Substitutions in an antibody Fv against a DUF1573 domain protein

The antibody covers a patch of beta strands and flanking loops on its target, a DUF1573 domain-containing protein from Flavobacteriaceae. The patch mixes small polar residues with aliphatic side chains and several charges. All structures and binding effects described here are computed, so however reasonable they look, none is a measurement.

Target sequence: MKKILLVAVLSIMGVAHAQTPNANAKPATPQPAQPAQKVDGPQITFENETIDYGTIPHNADGNREFVFVNTGNKPLIIESAQGSCGCTVPTTPKDPIQPGQRGVIGVRYATDRVGQFTKNVTVRSNAVGNEIKVLTIKGNVLQAPQPERTTPVKS

Starting antibody: VH: EVQLVESGGGLVQPGGSLRLSCAASGFTIKFYTIHWVRQAPGKGLEWVASILIGGGLIYYADSVKGRFTISADTSKNTAYLQMNSLRAEDTAVYYCARQLLTEDYYSDGGLGYWGQGTLVTVSS VL: DIQMTQSPSSLSASVGDRVTITCRASQSVYDELAWYQQKPGKAPKLLIYSADTLQSGVPSRFSGSRSGTDFTLTISSLQPEDFATYYCQQNENHPYTFGQGTKVEIK

In silico complex, binder last:
């Protein structure tokens, strides 16, 4: 009476995930390798901290996204995001961002405002050492097409 | 419990310098925007400068750019206004104030907390 | 710079009167407007922020409203302690400019 012990051989397959579509955006220009940072706690790392809308038409789509990763070892909680004006309306994820996961800070600029702009979104979180991150949006909103009539306004 | 106490005002000749301090208690200045607002004798309020040290945001009124420097020392929980090349028109009571944080994601609050002010007199 | 124009520059009123002070911005500031009260020899006190939000501890006789670039502070029933100078301030764009003030005197 003896039970035969089965030893399962576990094969570990490394899965190399394809980089984001922007991996090697300039194939000839390597980005500096960021050292593996051992952070005790949550950490927030943005792909870009500035979005340039460029020159856009009056009332163009004002929505953009700031993508970040929790580069720490604890859950990241976005506590708030505030625009520097009523013309800049951010959105944030409600749930904690787990280590290694991506999150998005959405922003909507009021593109009915003609002219050049530079505005900020202040993101507050539990990220250690980066509890406040300031994101920037900038661009230039073109004047609306002139109506057929250009009569001076009498007020 | 939030308190702001200004100090460092006094009499100074034109072209001189002063450093104002704004000692904060009841909150950590790293996480809040601190403002300097001045009021010349018998005149209205004028916004001077602001700092959110934790986010590296600093702004100045045009009338003081290049002459005044706002800063903060988080270890002392204190904001500063270094005033150089002082002019007679800089004579004022200088207030420090803390901006509210609101739950509204698309607007800032007003200046909810104020110190009592420190007088700067620039006179020959 | 956004200019804030207050009117009137001063007024006299009796206890119990309804008082209205206006502030006009030179361009849209959305709801990024605050109202302050200042008594002689004292620091300003925040009354209203975000155009119409009453600050904690401020009596309900104070209210704010917006119509486009025109903002109004209303005191529904003036009290003796309301003798003060009132300022508006926009916080849409730096510099965060103040109006020139409105002095309210009690008859």
């Amino acid at each position: 009476m003896k039970k035969i012990l089965l030893v399962a051989v576990l094969s570990i397959m490394g899965v190399a995930h394809a980089q984001t579509p922007n991996a090697n955006a300039k194939p000839a220009t390597p980005q500096p390798a960021q050292p593996a940072q051992k952070v005790d706690g949550p950490q927030i790392t943005f792909e870009n901290e500035t979005i340039d809308y460029g020159t856009i038409p009056h009332n163009a789509d004002g929505n953009r996204e700031f993508v970040f990763v929790n580069t720490g070892n604890k859950p990241l909680i976005i506590e708030s995001a505030q625009g520097s004006c009523g013309c800049t309306v951010p959105t944030t994820p409600k749930d904690p961002i787990q280590p290694g996961q991506r999150g998005v800070i959405g922003v909507r600029y009021a593109t009915d405002r003609v002219g050049q702009f530079t505005k900020n979104v202040t993101v507050r979180s539990n990220a250690v050492g980066n509890e406040i991150k300031v994101l920037t949006i900038k661009g230039n909103v073109l004047q609306a097409p002139q109506p057929e009539r250009t009569t001076p306004v009498k007020s | 419990e939030v308190q702001l106490v200004e100090s460092g005002g006094g009499l100074v000749q034109p072209g001189g310098s002063l450093r104002l301090s704004c000692a904060a208690s009841g909150f950590t200045i790293k996480f809040y925007t601190i403002h300097w607002v001045r009021q010349a004798p018998g005149k209205g309020l004028e916004w001077v400068a602001s700092i959110l040290i934790g986010g590296g945001l600093i702004y100045y009124a045009d009338s003081v750019k290049g002459r005044f420097t706002i800063s903060a020392d988080t270890s002392k929980n204190t904001a500063y206004l270094q005033m150089n090349s002082l002019r007679a028109e800089d004579t004022a009571v200088y207030y420090c104030a803390r901006q509210l944080l609101t739950e509204d994601y698309y607007s800032d609050g007003g200046l909810g907390y104020w110190g009592q002010g420190t007088l700067v007199t620039v006179s020959s | 710079d956004i200019q804030m124009t207050q009117s009137p520059s001063s007024l006299s009123a009796s206890v119990g009167d309804r008082v209205t002070i206006t502030c006009r911005a030179s361009q849209s500031v959305y709801d990024e407007l605050a109202w302050y009260q200042q008594k002689p020899g004292k620091a300003p006190k925040l009354l209203i922020y975000s155009a119409d939000t009453l600050q904690s501890g401020v009596p309900s006789r104070f209210s704010g409203s917006r119509s486009g670039t025109d903002f109004t502070l209303t005191i529904s029933s003036l009290q003796p302690e309301d003798f003060a100078t009132y300022y508006c301030q926009q916080n849409e764009n730096h510099p965060y400019t103040f109006g020139q003030g409105t002095k309210v005197e009690i008859k």

HC and LC mark the antibody's heavy and light chains, and numbering runs sequentially along each chain. In the starting model, HC F31, L52 and L57 cover target I132 and V134, while HC K30 pairs with target E131. CDR-H3 lies across the strands around target Q82, and the LC reaches target R113 and K119. Each mutant is made from the best design so far, the baseline, and compared with it.

HC L101Y scores below the baseline. The leucine, in CDR-H3, rests against target R124, whose long aliphatic stem can offer a nonpolar surface. The mutant cannot be placed reliably on the target, so its contacts are unknown, but a rigid aromatic ring may fit less well here.

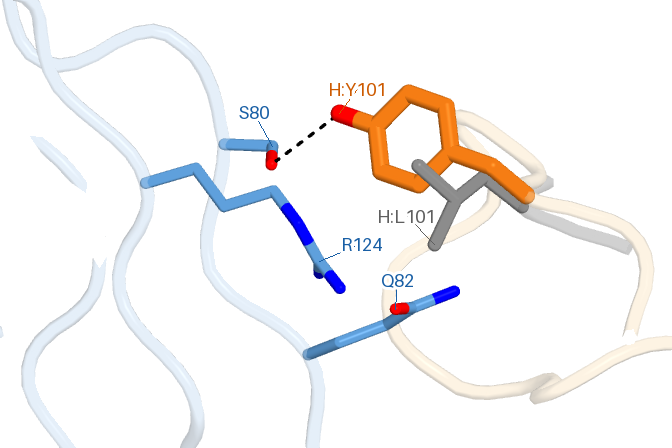
HC L101Y near target S80, Q82 and R124, with the old side chain in gray, the new one in orange and target residues in blue. Only one of the repeated predictions is pictured each time, with dashes for its possible hydrogen bonds; some don't hold up in repeat predictions, and the text doesn't count them.

With HC L52I + LC N93D, predicted affinity falls sharply. HC L52 in CDR-H2 lies against target I132, and LC N93 in CDR-L3 hydrogen-bonds to target K119. Isoleucine branches closer to the backbone than leucine and could upset the hydrophobic fit. However, the mutant has no dependable model, and neither substitution can be blamed alone.

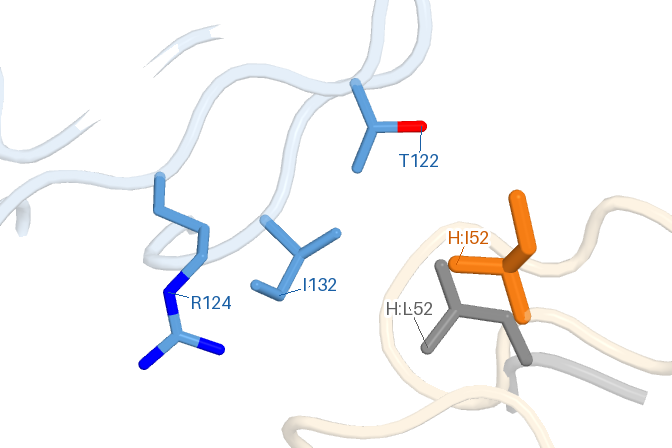
HC L52I beside target T122, R124 and I132.

HC G55R + HC Y106L comes out far behind in the prediction. HC G55 sits at the fringe of target I132 and V134, while HC Y106 leans on target V89. The new arrangement is uncertain. A bulky charge beside a hydrophobic patch could be costly, as could the loss of the aromatic ring.

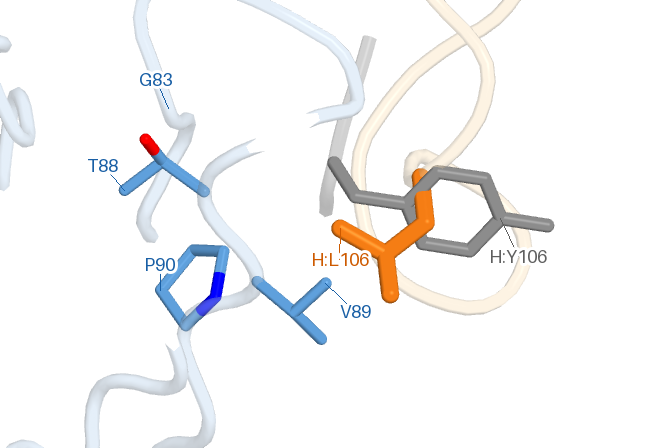
HC Y106L with target G83, T88, V89 and P90.

For LC E92G, the predicted effect is negative. This CDR-L3 glutamate contacts target C85 and forms a salt bridge with target R113. Glycine has no side chain to do either job, which probably explains the loss, although the mutant's position on the target is unresolved.

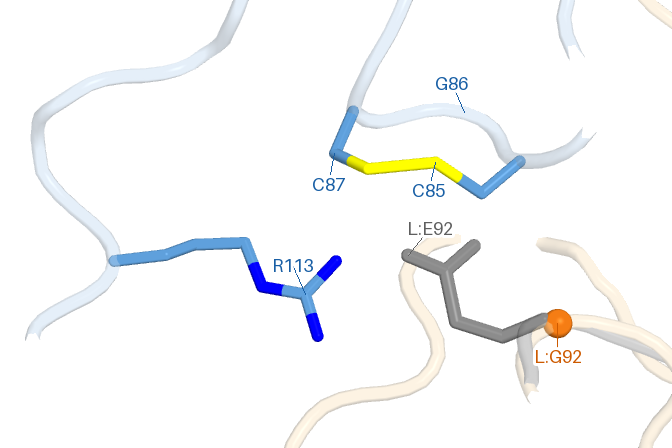
LC E92G, overlaid on the earlier design's pose, with target C85, G86, C87 and R113.

HC Y105W + LC N93W is strongly disfavored by the calculation. HC Y105 lies over target S80 and A81 and shares a backbone hydrogen bond with target G83, while LC N93 bonds to target K119. No trustworthy complex emerges. The indole rings may be too large, and tryptophan lacks the oxygen with which asparagine accepts a bond from lysine.

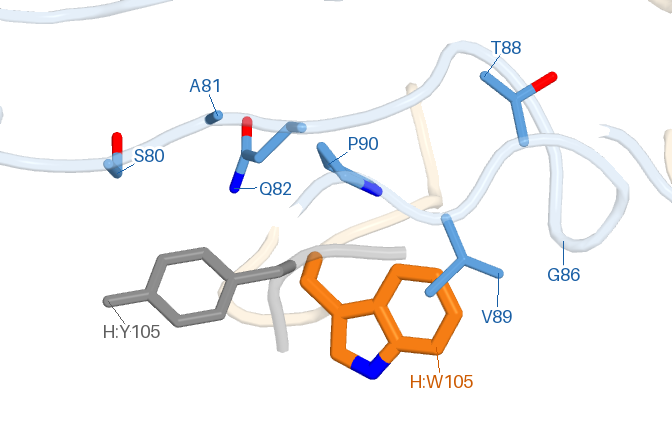
HC Y105W among target S80, A81, Q82 and V89.

HC Y59W scores far below the baseline. The tyrosine, in CDR-H2, hydrogen-bonds to target N120. The mutant's contacts cannot be read with confidence, but tryptophan removes the hydroxyl and widens the ring, so a lost bond or crowding is a reasonable inference.

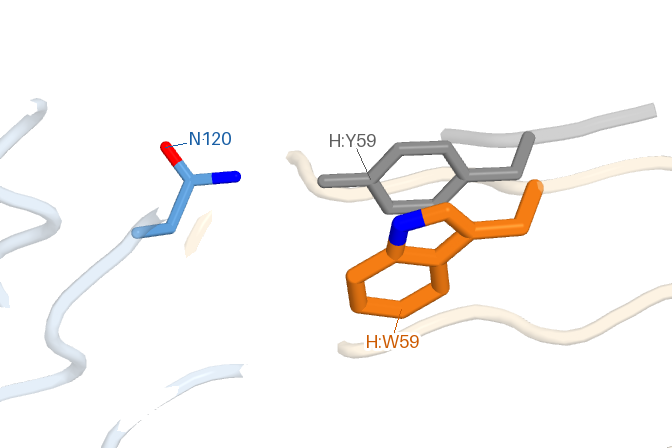
HC Y59W next to target N120.

With HC F31I, predicted affinity falls steeply. The CDR-H1 phenylalanine presses against target E131 and I132, and its backbone bonds to target R124. Isoleucine is also hydrophobic, so the ring's shape and reach may be what count, though there is no reliable mutant structure to confirm this.

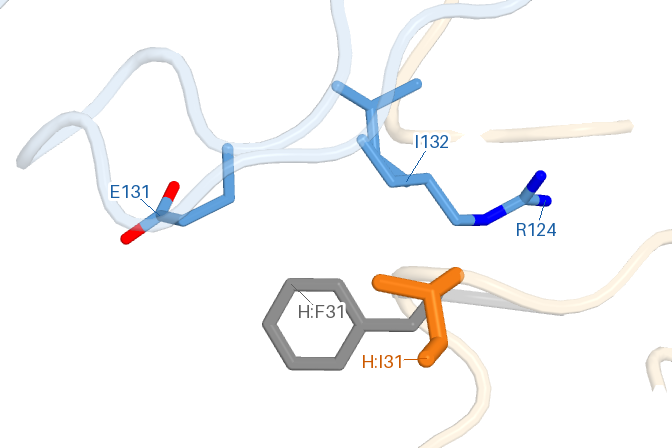
HC F31I, overlaid on the earlier design's pose, with target R124, E131 and I132.

HC Y106H + LC E92D comes out ahead in the prediction and becomes the baseline. The antibody shifts on the target. HC H106 gives up the tyrosine's contact with target V89 and only grazes target C85. LC D92 loses the glutamate's packing against C85 but keeps the salt bridge to target R113 and adds a backbone hydrogen bond to target K119. The backbone of LC S28 also gains a bond to R113. The shorter acid may draw the LC closer to these basic residues, but the two substitutions share the credit.

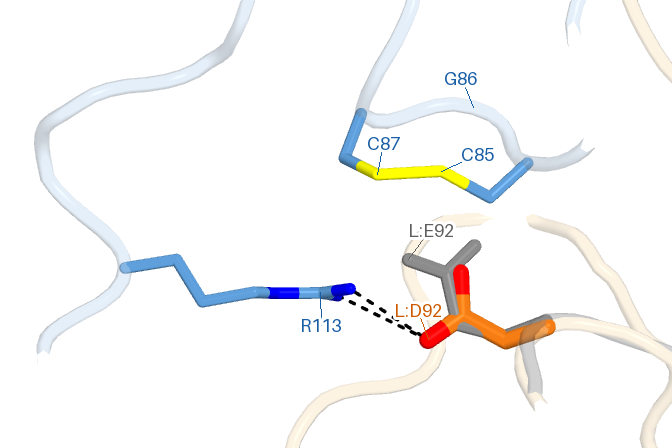
LC E92D with target C85, G86, C87 and R113, the old antibody overlaid on the new pose.

The predicted effect of HC G54L + HC T102A is strongly negative. In the baseline, HC G54 only brushes target I132, and HC T102, which initially hydrogen-bonds to target Q82, now hardly reaches it. Such slight contacts do not explain the loss, and the mutant's placement is uncertain. CDR-H2 may need glycine's backbone freedom.

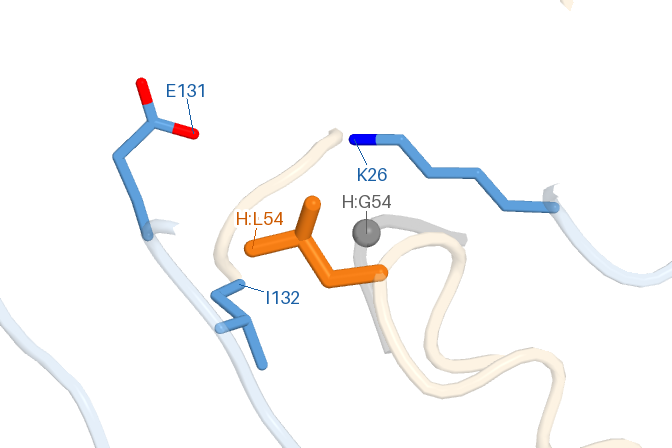
HC G54L, overlaid on the earlier design's pose, with target K26, E131 and I132.

HC G56S + LC D92E lands far behind in the prediction. HC G56 in CDR-H2 has only marginal contact with target K26, while LC D92 engages target R113 and K119. The mutant yields no clear binding mode. Glutamate preserves the charge, so its extra length or the loss of a loop glycine could be responsible.

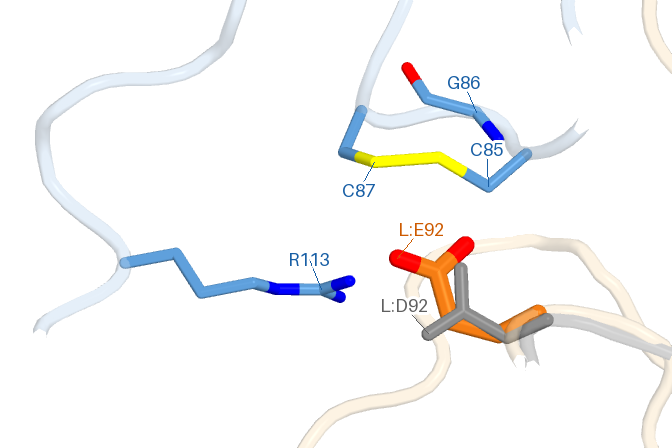
LC D92E, overlaid on the earlier design's pose, with target C85, G86, C87 and R113.

LC Y30F scores about level with the baseline and is not kept. The CDR-L1 tyrosine lies against target G86 and C87. Phenylalanine retains those contacts and, in a shifted pose, also reaches target A110 and R113, while HC H106 gains a hydrogen bond to the backbone of target A81. The hydroxyl appears dispensable, and added contacts need not raise predicted affinity.

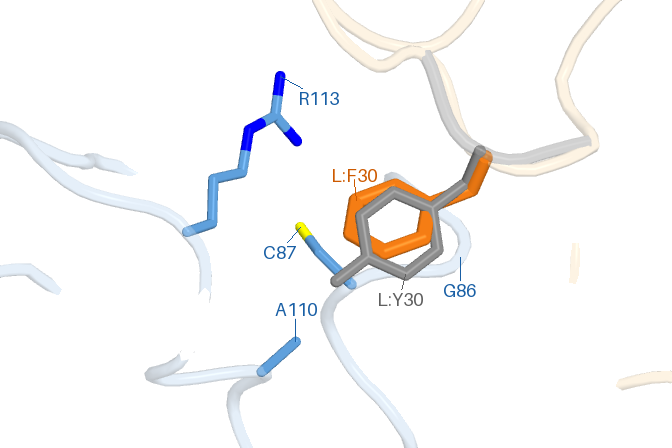
LC Y30F with target G86, C87, A110 and R113, the old antibody overlaid on the new pose.

LC D92N is heavily disfavored by the calculation. Asparagine is nearly the same size as aspartate but is neutral, so it cannot form the salt bridge with target R113. Although the new contacts are undetermined, this result and the earlier glycine mutant both suggest that the negative charge matters.

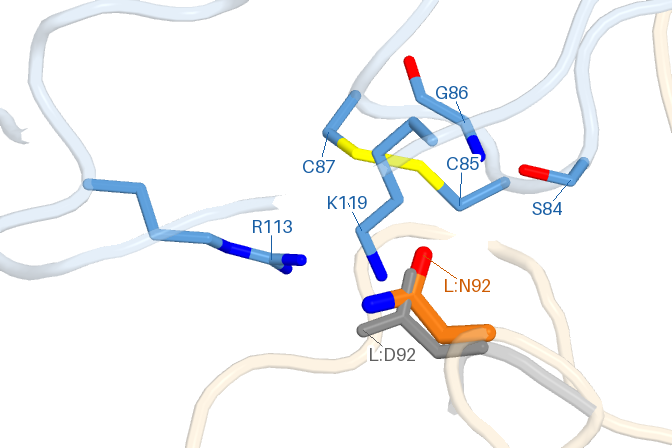
LC D92N, overlaid on the earlier design's pose, with target C85, G86, R113 and K119.

With HC G54M + HC Y105N, predicted affinity falls a long way. HC G54 skims target I132, and HC Y105 now makes only light contact with target A81, Q82 and G83. These contacts explain little, and the mutant has no credible placement. Both positions may help shape their loops, though neither has been changed alone.

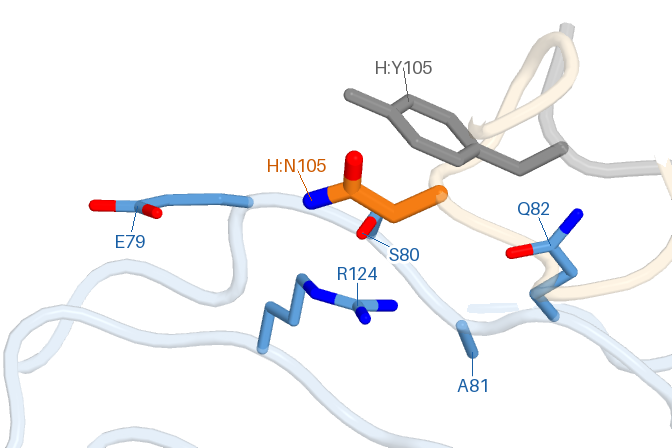
HC Y105N, overlaid on the earlier design's pose, with target S80, A81, Q82 and R124.

For HC D108E + LC D92E, the predicted effect is about neutral, and the baseline stays. Either acid at HC 108, in CDR-H3, only grazes the region around target G83 and S84. LC E92 keeps the salt bridge to target R113, trading the backbone bond to target K119 for contact with target C85 and a bond to the backbone of target G86. HC H106 also meets target V89. Glutamate is thus tolerated here, which casts suspicion on HC G56S in the earlier pair without proving the case.

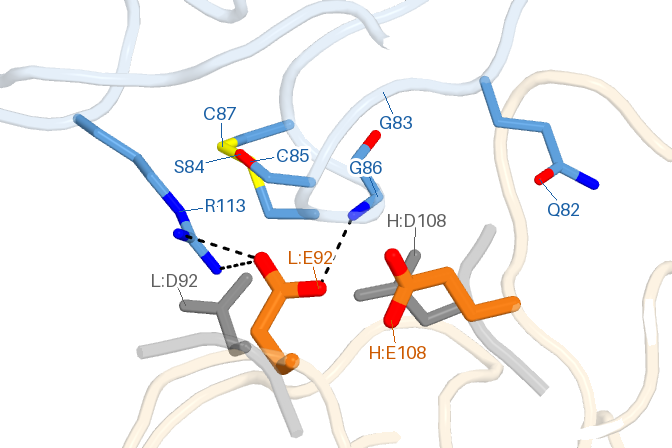
LC D92E and HC D108E along target Q82 through C87, with target R113.

HC T102P + LC N93D scores far above the baseline, and both substitutions are carried forward. The pose shifts, and proline settles against target Q82, which threonine scarcely reached. LC D93 turns a hydrogen bond with target K119 into a salt bridge, so adjacent LC acids now face two basic residues. Charge pairing and a stiffer CDR-H3 could both contribute. LC N93D also appeared in a losing pair with HC L52I, so that loss may reflect the isoleucine or the different background.

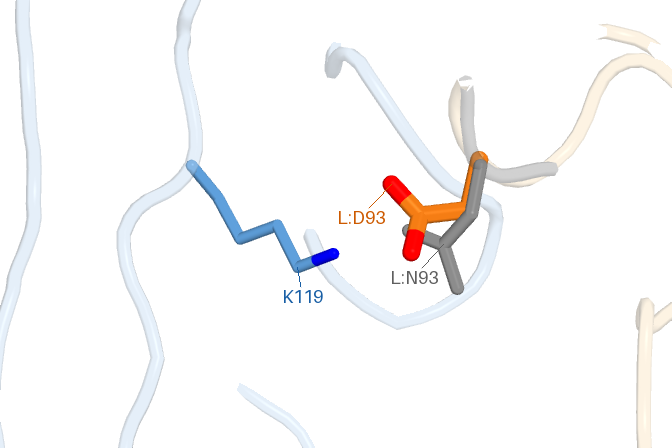
LC N93D with target K119, the old antibody overlaid on the new pose.

With HC P102L, predicted affinity rises, and the mutant becomes the baseline. Proline rests against target Q82 but has no backbone NH to donate. Leucine forms a backbone hydrogen bond to Q82 and contacts target K2. As the pose shifts, the HC Y105 backbone also bonds to Q82, HC D108 moves against it, and HC H106 meets target V89. Releasing proline's constraint may let the whole loop fit the strand better.

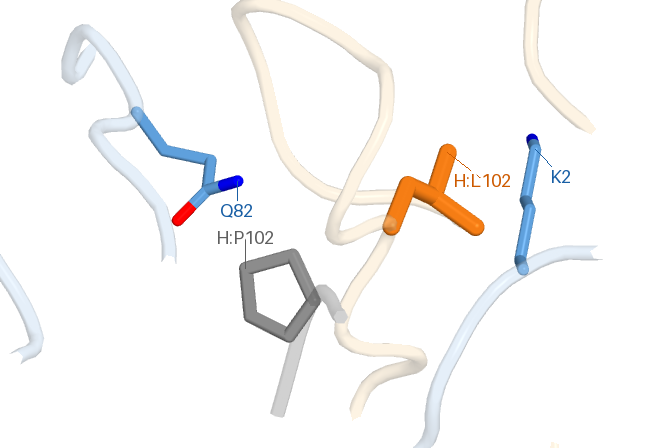
HC P102L with target K2 and Q82.

The best design overall carries HC T102L + HC Y106H + LC E92D + LC N93D. It comes out far ahead of the start in the prediction, and its interface is modelled with confidence.

Final antibody: VH: EVQLVESGGGLVQPGGSLRLSCAASGFTIKFYTIHWVRQAPGKGLEWVASILIGGGLIYYADSVKGRFTISADTSKNTAYLQMNSLRAEDTAVYYCARQLLLEDYHSDGGLGYWGQGTLVTVSS VL: DIQMTQSPSSLSASVGDRVTITCRASQSVYDELAWYQQKPGKAPKLLIYSADTLQSGVPSRFSGSRSGTDFTLTISSLQPEDFATYYCQQNDDHPYTFGQGTKVEIK

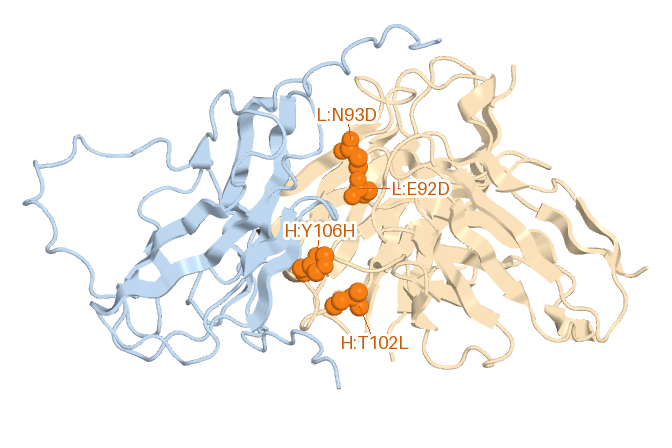
The whole final complex, with the target in pale blue, the antibody in pale orange and side chains that differ from the start as orange spheres.

Against this target, the predictions favor acids at LC 92 and 93, paired with target R113 and K119. Aspartate serves at both, and glutamate can be tolerated at LC 92. Nearby, either tyrosine or phenylalanine at LC 30 covers target G86 and C87. In CDR-H3, the favored arrangement has leucine at HC 101 against target R124, leucine at HC 102, backbone bonds from HC 102 and 105 to target Q82, and histidine at HC 106 beside target V89 and P90. Hydrophobic HC F31, L52 and L57 cover target I132 and V134, flanked by the salt bridge from HC K30 to target E131 and the hydrogen bond from HC Y59 to target N120.

The predictions argue against neutralizing LC 92, replacing the HC F31 ring with isoleucine, or placing bulkier aromatics at HC 59 and 101. They also suggest leaving HC L52, HC Y105 and the glycines at HC 54 to 56 alone, although that evidence comes only from paired substitutions.